# Nanobody mutations at an interface with the ribonuclease P protein component

A phenylalanine on a β-strand of the ribonuclease P protein component offers a nanobody both an aromatic ring to lean against and a backbone to pair with.

Target sequence: MLFTTVLKDNKAFLRCYKKGRFCADSFVAAYFYPNGSPYNRLGITAGKKQGCAVTRNRIKRIVRAAYRLNEAEFPLGYDIVFVGRNDIGEKKTQDIERFIKKRLIKEMNKPVPNNNRSGRAKRK

Starting nanobody: EVQLVESGGGLVKPGGSLRLSCAASGFTVEFYLMAWFRQAPGKEREFVSAILFLGITNYADSVKGRFTISRDNAKNSLYLQMNSLRAEDTAVYYCAALKGSGRGDSPEEDYDYWGQGTLVTVSS

Structure prediction before any mutation:
């Protein structure tokens, strides 16, 4: 990976879930939150509902592969957490790539509310 | 057609408890960001709580520790357990749903579907 490292910090995962923007489809969701650095950090969650360890490891491999194939198109400076959902275990790398290309990157490139990184300043 | 119907509001004394329900139809609550908002007389509608796809919850600071959001996917319903109620909790409470993309702390303008509201009055 050129501009992406592994997201290891549990606090950073929680921050993405609680404060991050998200984009979701029926079989995958992605949360993303600015990390203040020139690099991305990639996290992948495949819960026990997704099956045995072999199945969960396959899910992580196809998500990681789809990310790697499209890394150059991602905006930089984000913690990004993918979450496997529902029937993701039946999906292929190209299904995840379509989600990334058609939904996620477009959503990440949308303007954010001005001036305050907390988002609370936008409350009316 | 999408419909959200709140119930469970009423009159309660300070320190008391109420449980609000939101029955959803026309979509599956599990696949949406579900939230409660409230509007006190003469004030703007404000965020109360949200529950995300993984069951991760967010709360406004004013209700943390007193309110609990939950969902029942089998009943396609959203709940708000309100404990230790205060006079300032008096408001019309709204159930809301956000399709596909957003934030855990999304402002009211991001939400796609709204219920009609249920009145909660906390008074001696």
């Amino acid at each position: 990976m050129l501009f992406t490292t592994v997201l290891k910090d549990n606090k950073a995962f929680l921050r993405c879930y609680k404060k991050g923007r998200f984009c979701a489809d029926s079989f995958v969701a992605a949360y993303f939150y600015p990390n203040g650095s020139p690099y991305n950090r990639l996290g992948i969650t495949a819960g026990k509902k997704q099956g045995c360890a072999v199945t969960r490891n396959r899910i992580k491999r196809i998500v990681r592969a789809a990310y790697r194939l499209n890394e150059a198109e991602f905006p930089l400076g984000y913690d990004i957490v993918f979450v496997g959902r529902n029937d993701i275990g039946e999906k292929k790398t190209q299904d995840i790539e379509r989600f990334i290309k058609k939904r996620l990157i477009k959503e990440m490139n949308k303007p954010v509310p001005n001036n305050n990184r907390s988002g609370r300043a936008k409350r009316k | 057609e999408v419909q959200l119907v709140e119930s469970g509001g009423g009159l309660v004394k300070p320190g008391g408890s109420l449980r609000l329900s939101c029955a959803a139809s026309g979509f599956t609550v599990e696949f949406y960001l579900m939230a409660w908002f409230r509007q006190a007389p003469g004030k703007e509608r404000e965020f109360v709580s949200a529950i995300l796809f993984l069951g991760i919850t967010n709360y406004a600071d004013s209700v943390k520790g007193r309110f609990t959001i939950s969902r029942d996917n089998a009943k396609n319903s959203l709940y708000l357990q309100m404990n230790s109620l205060r006079a300032e909790d008096t408001a019309v409470y709204y159930c809301a749903a956000l399709k596909g993309s957003g934030r855990g702390d999304s402002p009211e303008e991001d939400y796609d579907y709204w219920g009609q509201g249920t009145l909660v009055t906390v008074s001696s």

All structures and binding effects described here are computed, and none has been checked by experiment. Numbering is sequential along each chain and follows no antibody scheme.

The phenylalanine, target F22, initially meets binder L33 in CDR1, F53 in CDR2 and G102 in CDR3. Each mutant is compared with the parent sequence, meaning the best design up to that point, and mutations always refer to the binder.

## CDR1 and target R85 and N86

The F31N/E108Y mutant is expected to bind more strongly than the parent sequence. In CDR1, F31 rests against target N86, whereas N31 hydrogen-bonds to target R85 through both backbone and side chain. In CDR3, E108 has no steady partner and Y108 only grazes target R123. Binder E30 also gains a salt bridge to target K49, and binder L98 meets target F22. An amide plausibly suits this polar patch better than a phenyl ring, although neither mutation is tested alone. Both are carried forward.

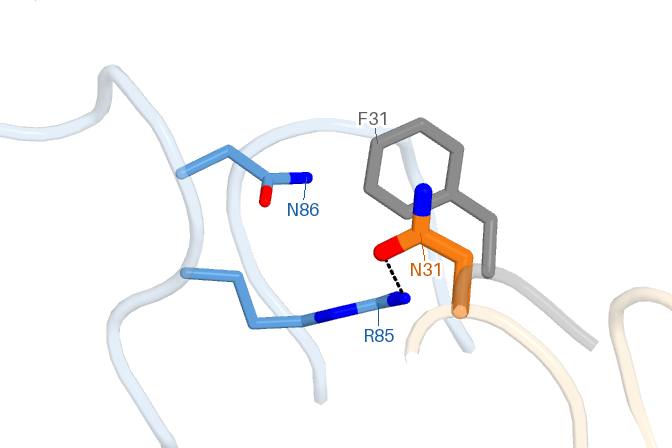
F31N beside target R85 and N86, with the old side chain in gray, the new one in orange and target residues in blue. Dashes in these pictures mark polar contacts in a single prediction; some don't hold up in repeat predictions, and the text doesn't count them.

## CDR3 along the target strand

By the model's reckoning, S101V/R103T binds far more weakly than the parent sequence. Binder S101 originally lies against target E107, and binder R103 against target R21. The mutant cannot be placed reliably. Two β-branched residues may disturb the neighboring backbone pairing, but their effects are not separable.

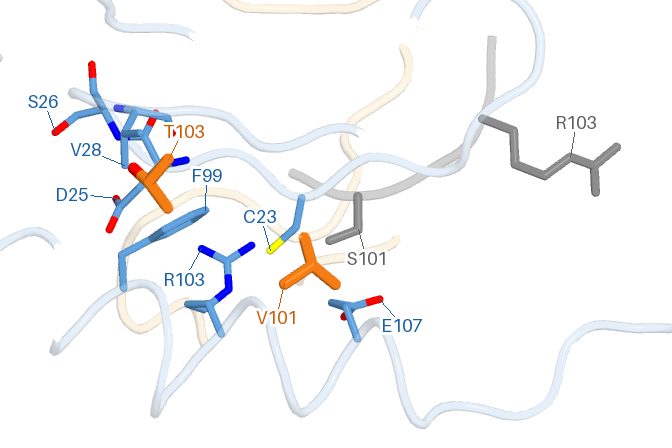
S101V/R103T laid onto the parent pose, near target C23, R103 and E107.

R103G is predicted to be highly unfavorable for binding. Glycine removes the side chain that lies along target R21, and no dependable binding orientation emerges. Arginines can stack despite their like charges, so the cost may reflect lost packing as well as a looser loop.

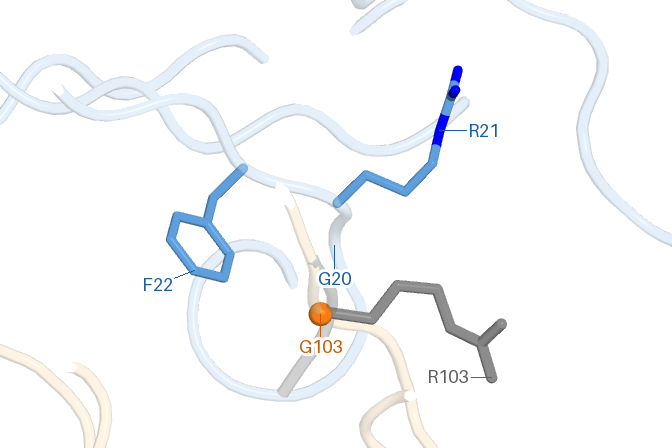
R103G beside target G20, R21 and F22.

## The aromatic face and target K18

Set against the parent sequence, F53V/T57D is far weaker in modeled binding. In CDR2, F53 covers target F22, A24, A29, Y31 and R85, while the T57 backbone hydrogen-bonds to target K18. Valine offers less surface and aspartate adds a charge, but the mutant's placement is too uncertain to show which matters.

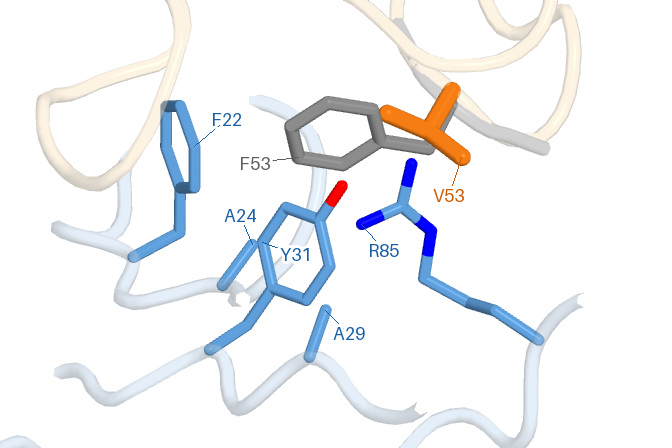
F53V among target F22, A24, A29, Y31 and R85.

The G104L mutant is expected to bind much more strongly than the parent sequence. G104 in CDR3 only brushes target Y17, K18 and G20, whereas leucine settles against K18, probably using the lysine's aliphatic stem. Binder L52 trades target Y17 for F22, and binder N31 adds packing against target R85. Binder N58 loses its hydrogen bond to the K18 backbone, and binder L98 eases away from F22. G104L joins the parent sequence.

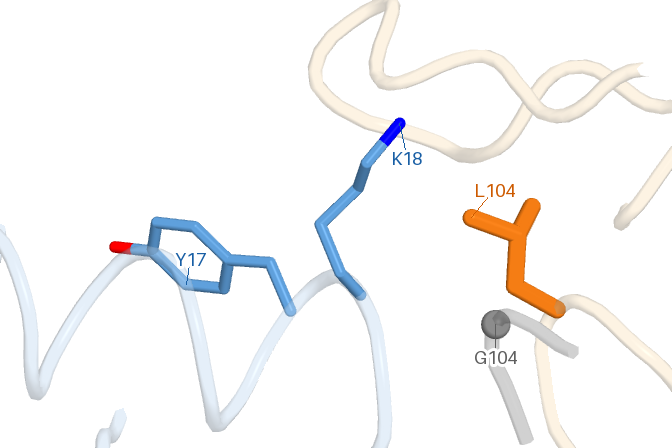
G104L beside target Y17 and K18.

The model rates F53M a stronger binder than the parent sequence. Of the broad patch under the phenyl ring, methionine keeps only target F22. The pose shifts, bringing binder L52 onto target Y17 and binder L54 onto target Y31, while binder L104 leaves target K18. A flexible side chain may let the neighboring leucines seat better. F53M is retained.

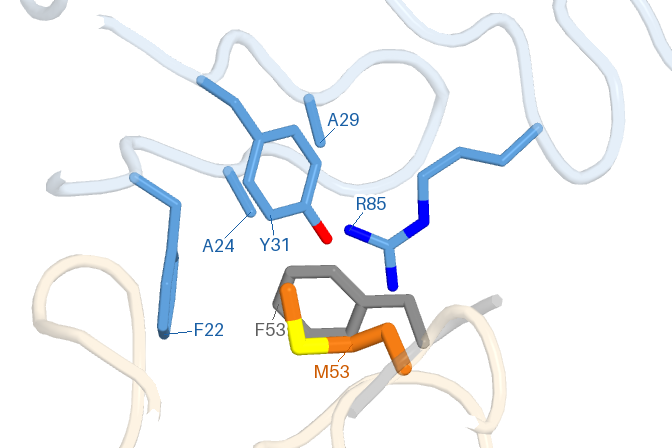
F53M among target F22, A24, A29, Y31 and R85.

I56W/G102V is computed to be very unfavorable for binding. In the parent, binder I56 sits against target Y17 and K18, and binder G102 pairs with the backbone of target F22. The mutant has no trustworthy placement. Tryptophan could crowd the helix, or valine could obstruct the backbone pairing.

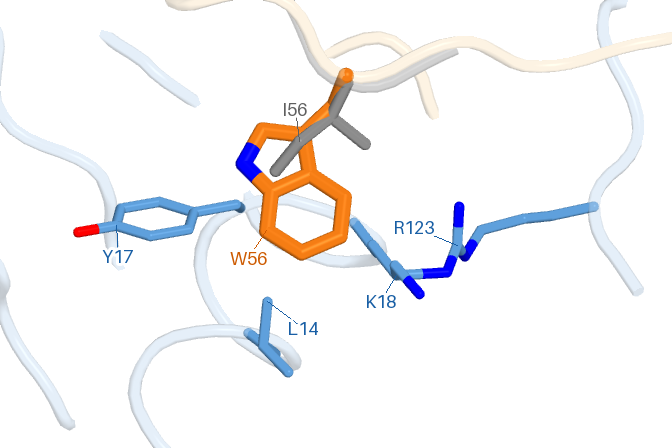
I56W laid onto the parent pose, near target L14, Y17 and K18.

Relative to the parent sequence, predicted binding of L54Y is much weaker. Binder L54 contacts target Y17, Y31 and V83. Tyrosine loses Y31, and in the shifted pose binder L52 leaves Y17. New contacts from CDR3 to target E107, P113 and K18 do not compensate, suggesting that this hydrophobic patch accommodates a large ring poorly.

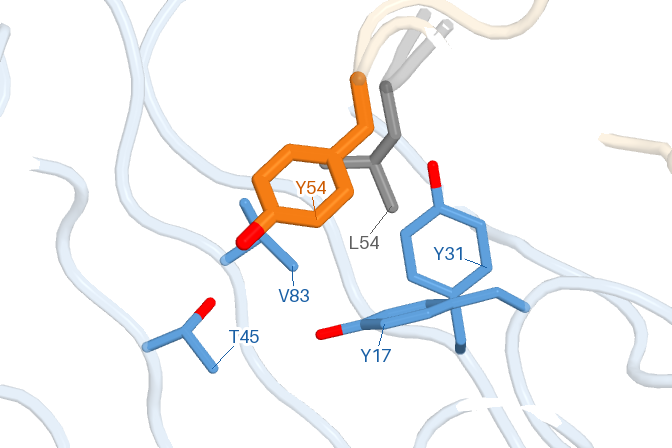
L54Y among target Y17, Y31, T45 and V83.

## Contacts across the three loops

The N31L/R103G mutant is expected to bind far less strongly than the parent sequence. Leucine still touches target R85 but forfeits the hydrogen bonds from binder N31 to R85 and N86. Glycine gives up target R21 and merely skims G20 and F22. Because R103G is damaging alone, the cost of N31L remains unknown.

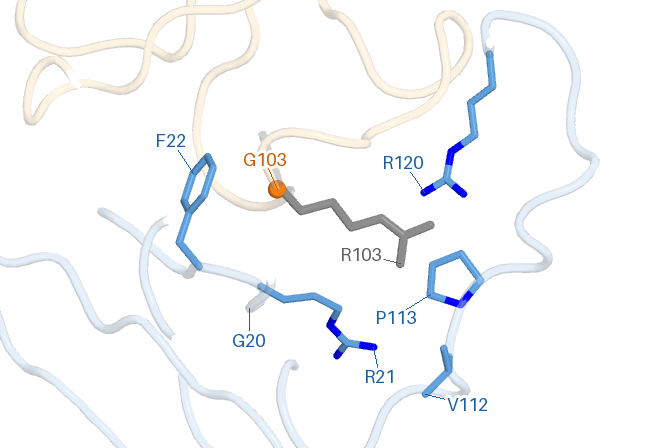
R103G in the double mutant, near target G20, R21, F22 and P113.

In the model's estimate, L54I/L98F is a much weaker binder than the parent sequence. Isoleucine keeps target Y17 but loses Y31 and V83, and F98 lacks even the marginal contact of L98 with target F22. The pose shifts, and binder S101 loses a hydrogen bond to target R103. Branching nearer the backbone may fit position 54 poorly, though either mutation could be responsible.

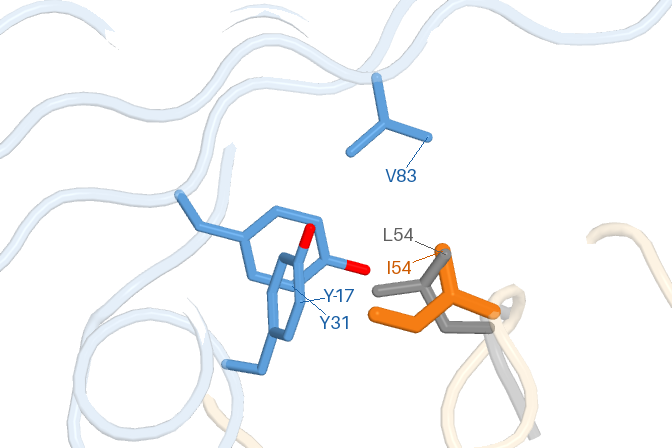
L54I beside target Y17, Y31 and V83.

Y108H is predicted to be neutral for binding. The pose shifts, but neither ring has a steady target contact, consistent with a peripheral CDR3 position. The parent sequence keeps Y108.

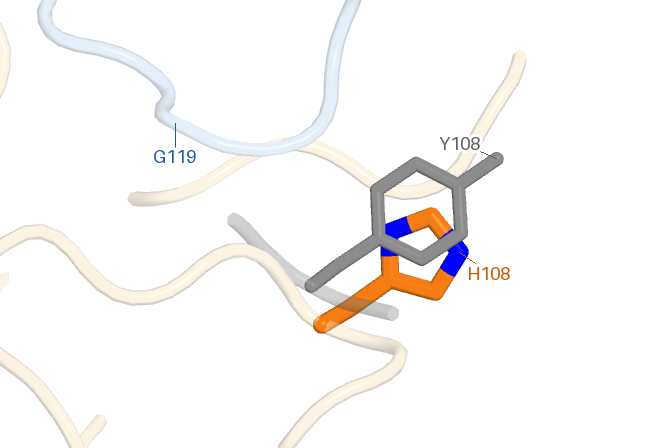
Y108H near target G119.

Compared with the parent sequence, L54F is weaker in computed binding. Phenylalanine reaches the same target residues as leucine: Y17, Y31 and V83. Binder M53 gains contact with target R85, but binder N31 loses its side-chain hydrogen bond there and binder L52 leaves Y17. As with tyrosine, the added bulk appears to unsettle neighboring contacts.

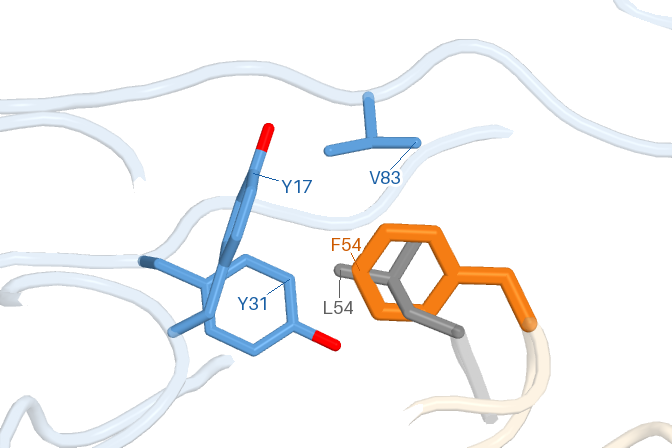
L54F beside target Y17, Y31 and V83.

## CDR3 from the strand pairing outward

R103G, now made alone in the current parent sequence, is again expected to weaken binding greatly. Packing against target R21 gives way to glancing contact with G20 and F22, and the pose shifts. Binder L104 regains target K18, which apparently cannot make up for the missing arginine.

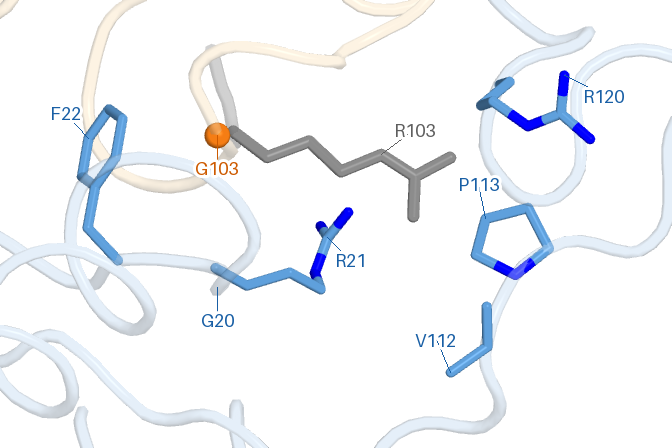
R103G near target G20, R21, F22 and P113.

By the model's reckoning, D105S binds far more weakly than the parent sequence. D105 only grazes target R120, and serine has no steady partner. The shifted pose loses hydrogen bonds from the binder N31 backbone to target R85 and from binder S101 to target R103. Direct contacts explain little here, although a negative charge may suit this basic target.

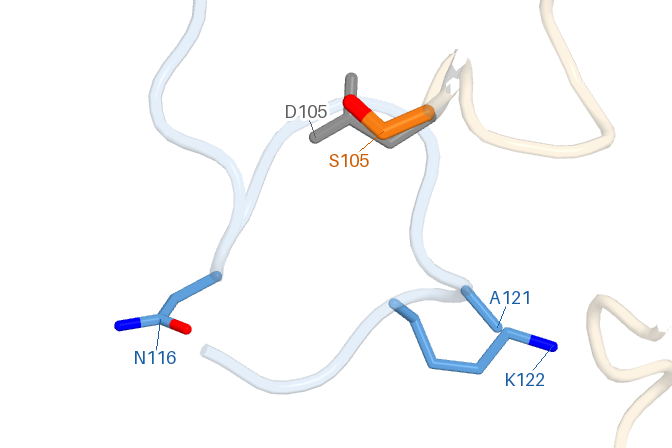
D105S near target N116, A121 and K122.

G100L is predicted to be strongly unfavorable for binding. Binder G100 forms a backbone hydrogen bond with target A24, and the mutant finds no convincing orientation. Such a close approach probably leaves little room for leucine.

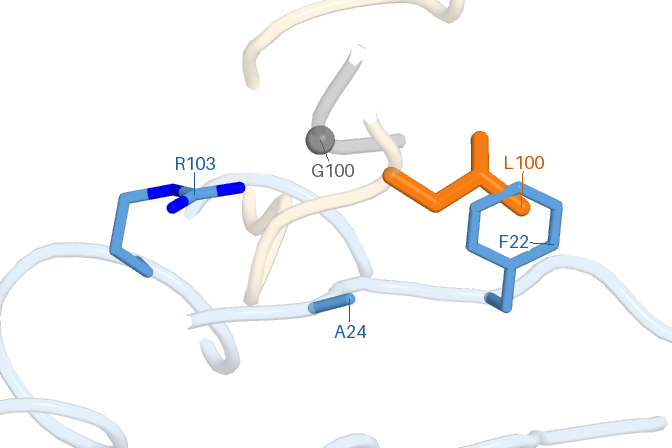
G100L laid onto the parent pose, near target F22, A24 and R103.

Against the parent sequence, modeled binding of S101H/R103I is much weaker. Histidine still meets target E107 and isoleucine still meets target R21, but the serine's hydrogen bond to target R103 disappears and the pose shifts. Keeping the same packing partners seems insufficient, though neither mutation can be singled out.

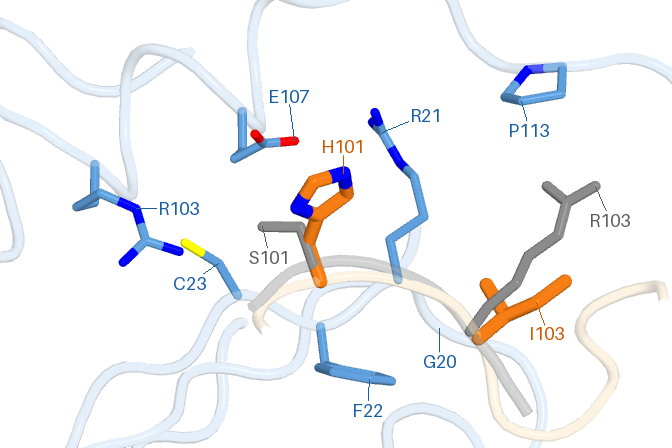
S101H/R103I beside target R21, F22, R103 and E107.

The D105V/P107W mutant is expected to show far weaker binding than the parent sequence. Binder D105 lightly touches target R120, binder P107 has no persistent contact, and the mutant cannot be positioned with confidence. Loss of the charge or of proline's rigidity could contribute.

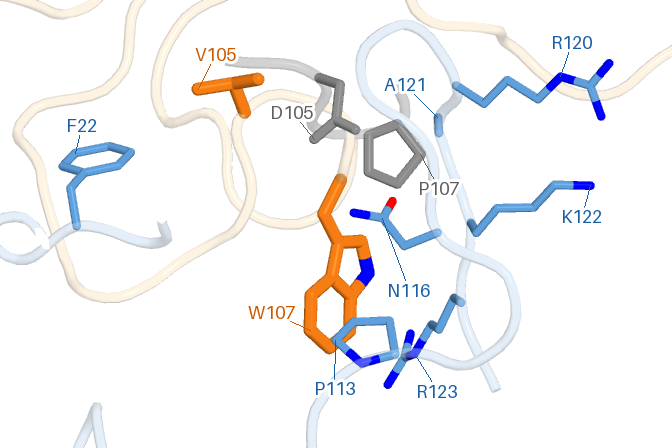
D105V/P107W near target F22, P113, R120 and R123.

The model makes S106V a much weaker binder than the parent sequence. S106 has no stable target partner and the mutant's pose is uncertain, so contacts do not explain the result. A small polar residue may help CDR3 turn.

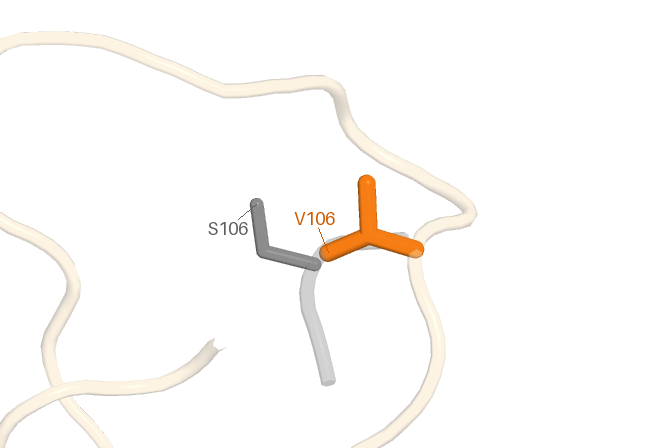
S106V, with no target residue close enough to be drawn.

## The interface as a whole

The best design of the series is F31N/F53M/G104L/E108Y, with a confidently modeled interface and predicted binding far stronger than that of the starting nanobody.

Final sequence: EVQLVESGGGLVKPGGSLRLSCAASGFTVENYLMAWFRQAPGKEREFVSAILMLGITNYADSVKGRFTISRDNAKNSLYLQMNSLRAEDTAVYYCAALKGSGRLDSPYEDYDYWGQGTLVTVSS

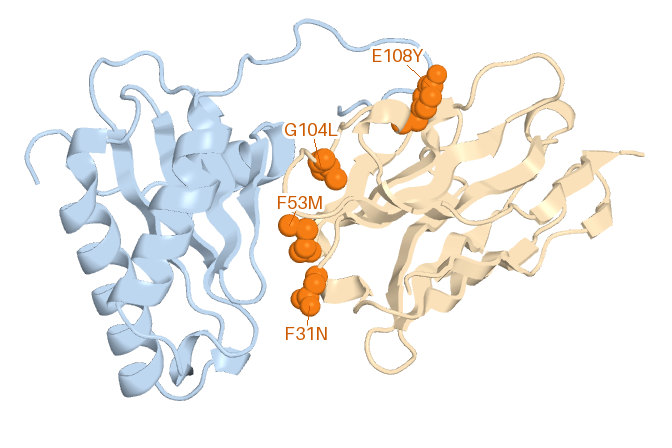
The final complex, with the target in pale blue, the binder in pale orange and side chains that differ from the start as orange spheres.

The predictions favor nonaromatic, hydrophobic side chains over target Y17, F22, Y31 and V83, supplied by binder L33, L52, M53, L54 and I56. Methionine is preferred to phenylalanine at 53, and leucine to either ring tried at 54. In CDR3, they favor glycines at 100 and 102 for backbone pairing with target A24 and F22, a small hydrogen-bonding residue at 101, and arginine at 103 against target R21. Leucine is preferred to glycine at 104, although its contact with target K18 does not persist. At the polar edge, binder E30 pairs with target K49, and binder N31 with target R85 and N86.

The changes to avoid, on these predictions, are added bulk along the paired backbone, aromatic residues at 54 and removal of binder R103. Binder D105 and S106 are also best kept despite making little or no contact, whereas position 108 accepts either tyrosine or histidine.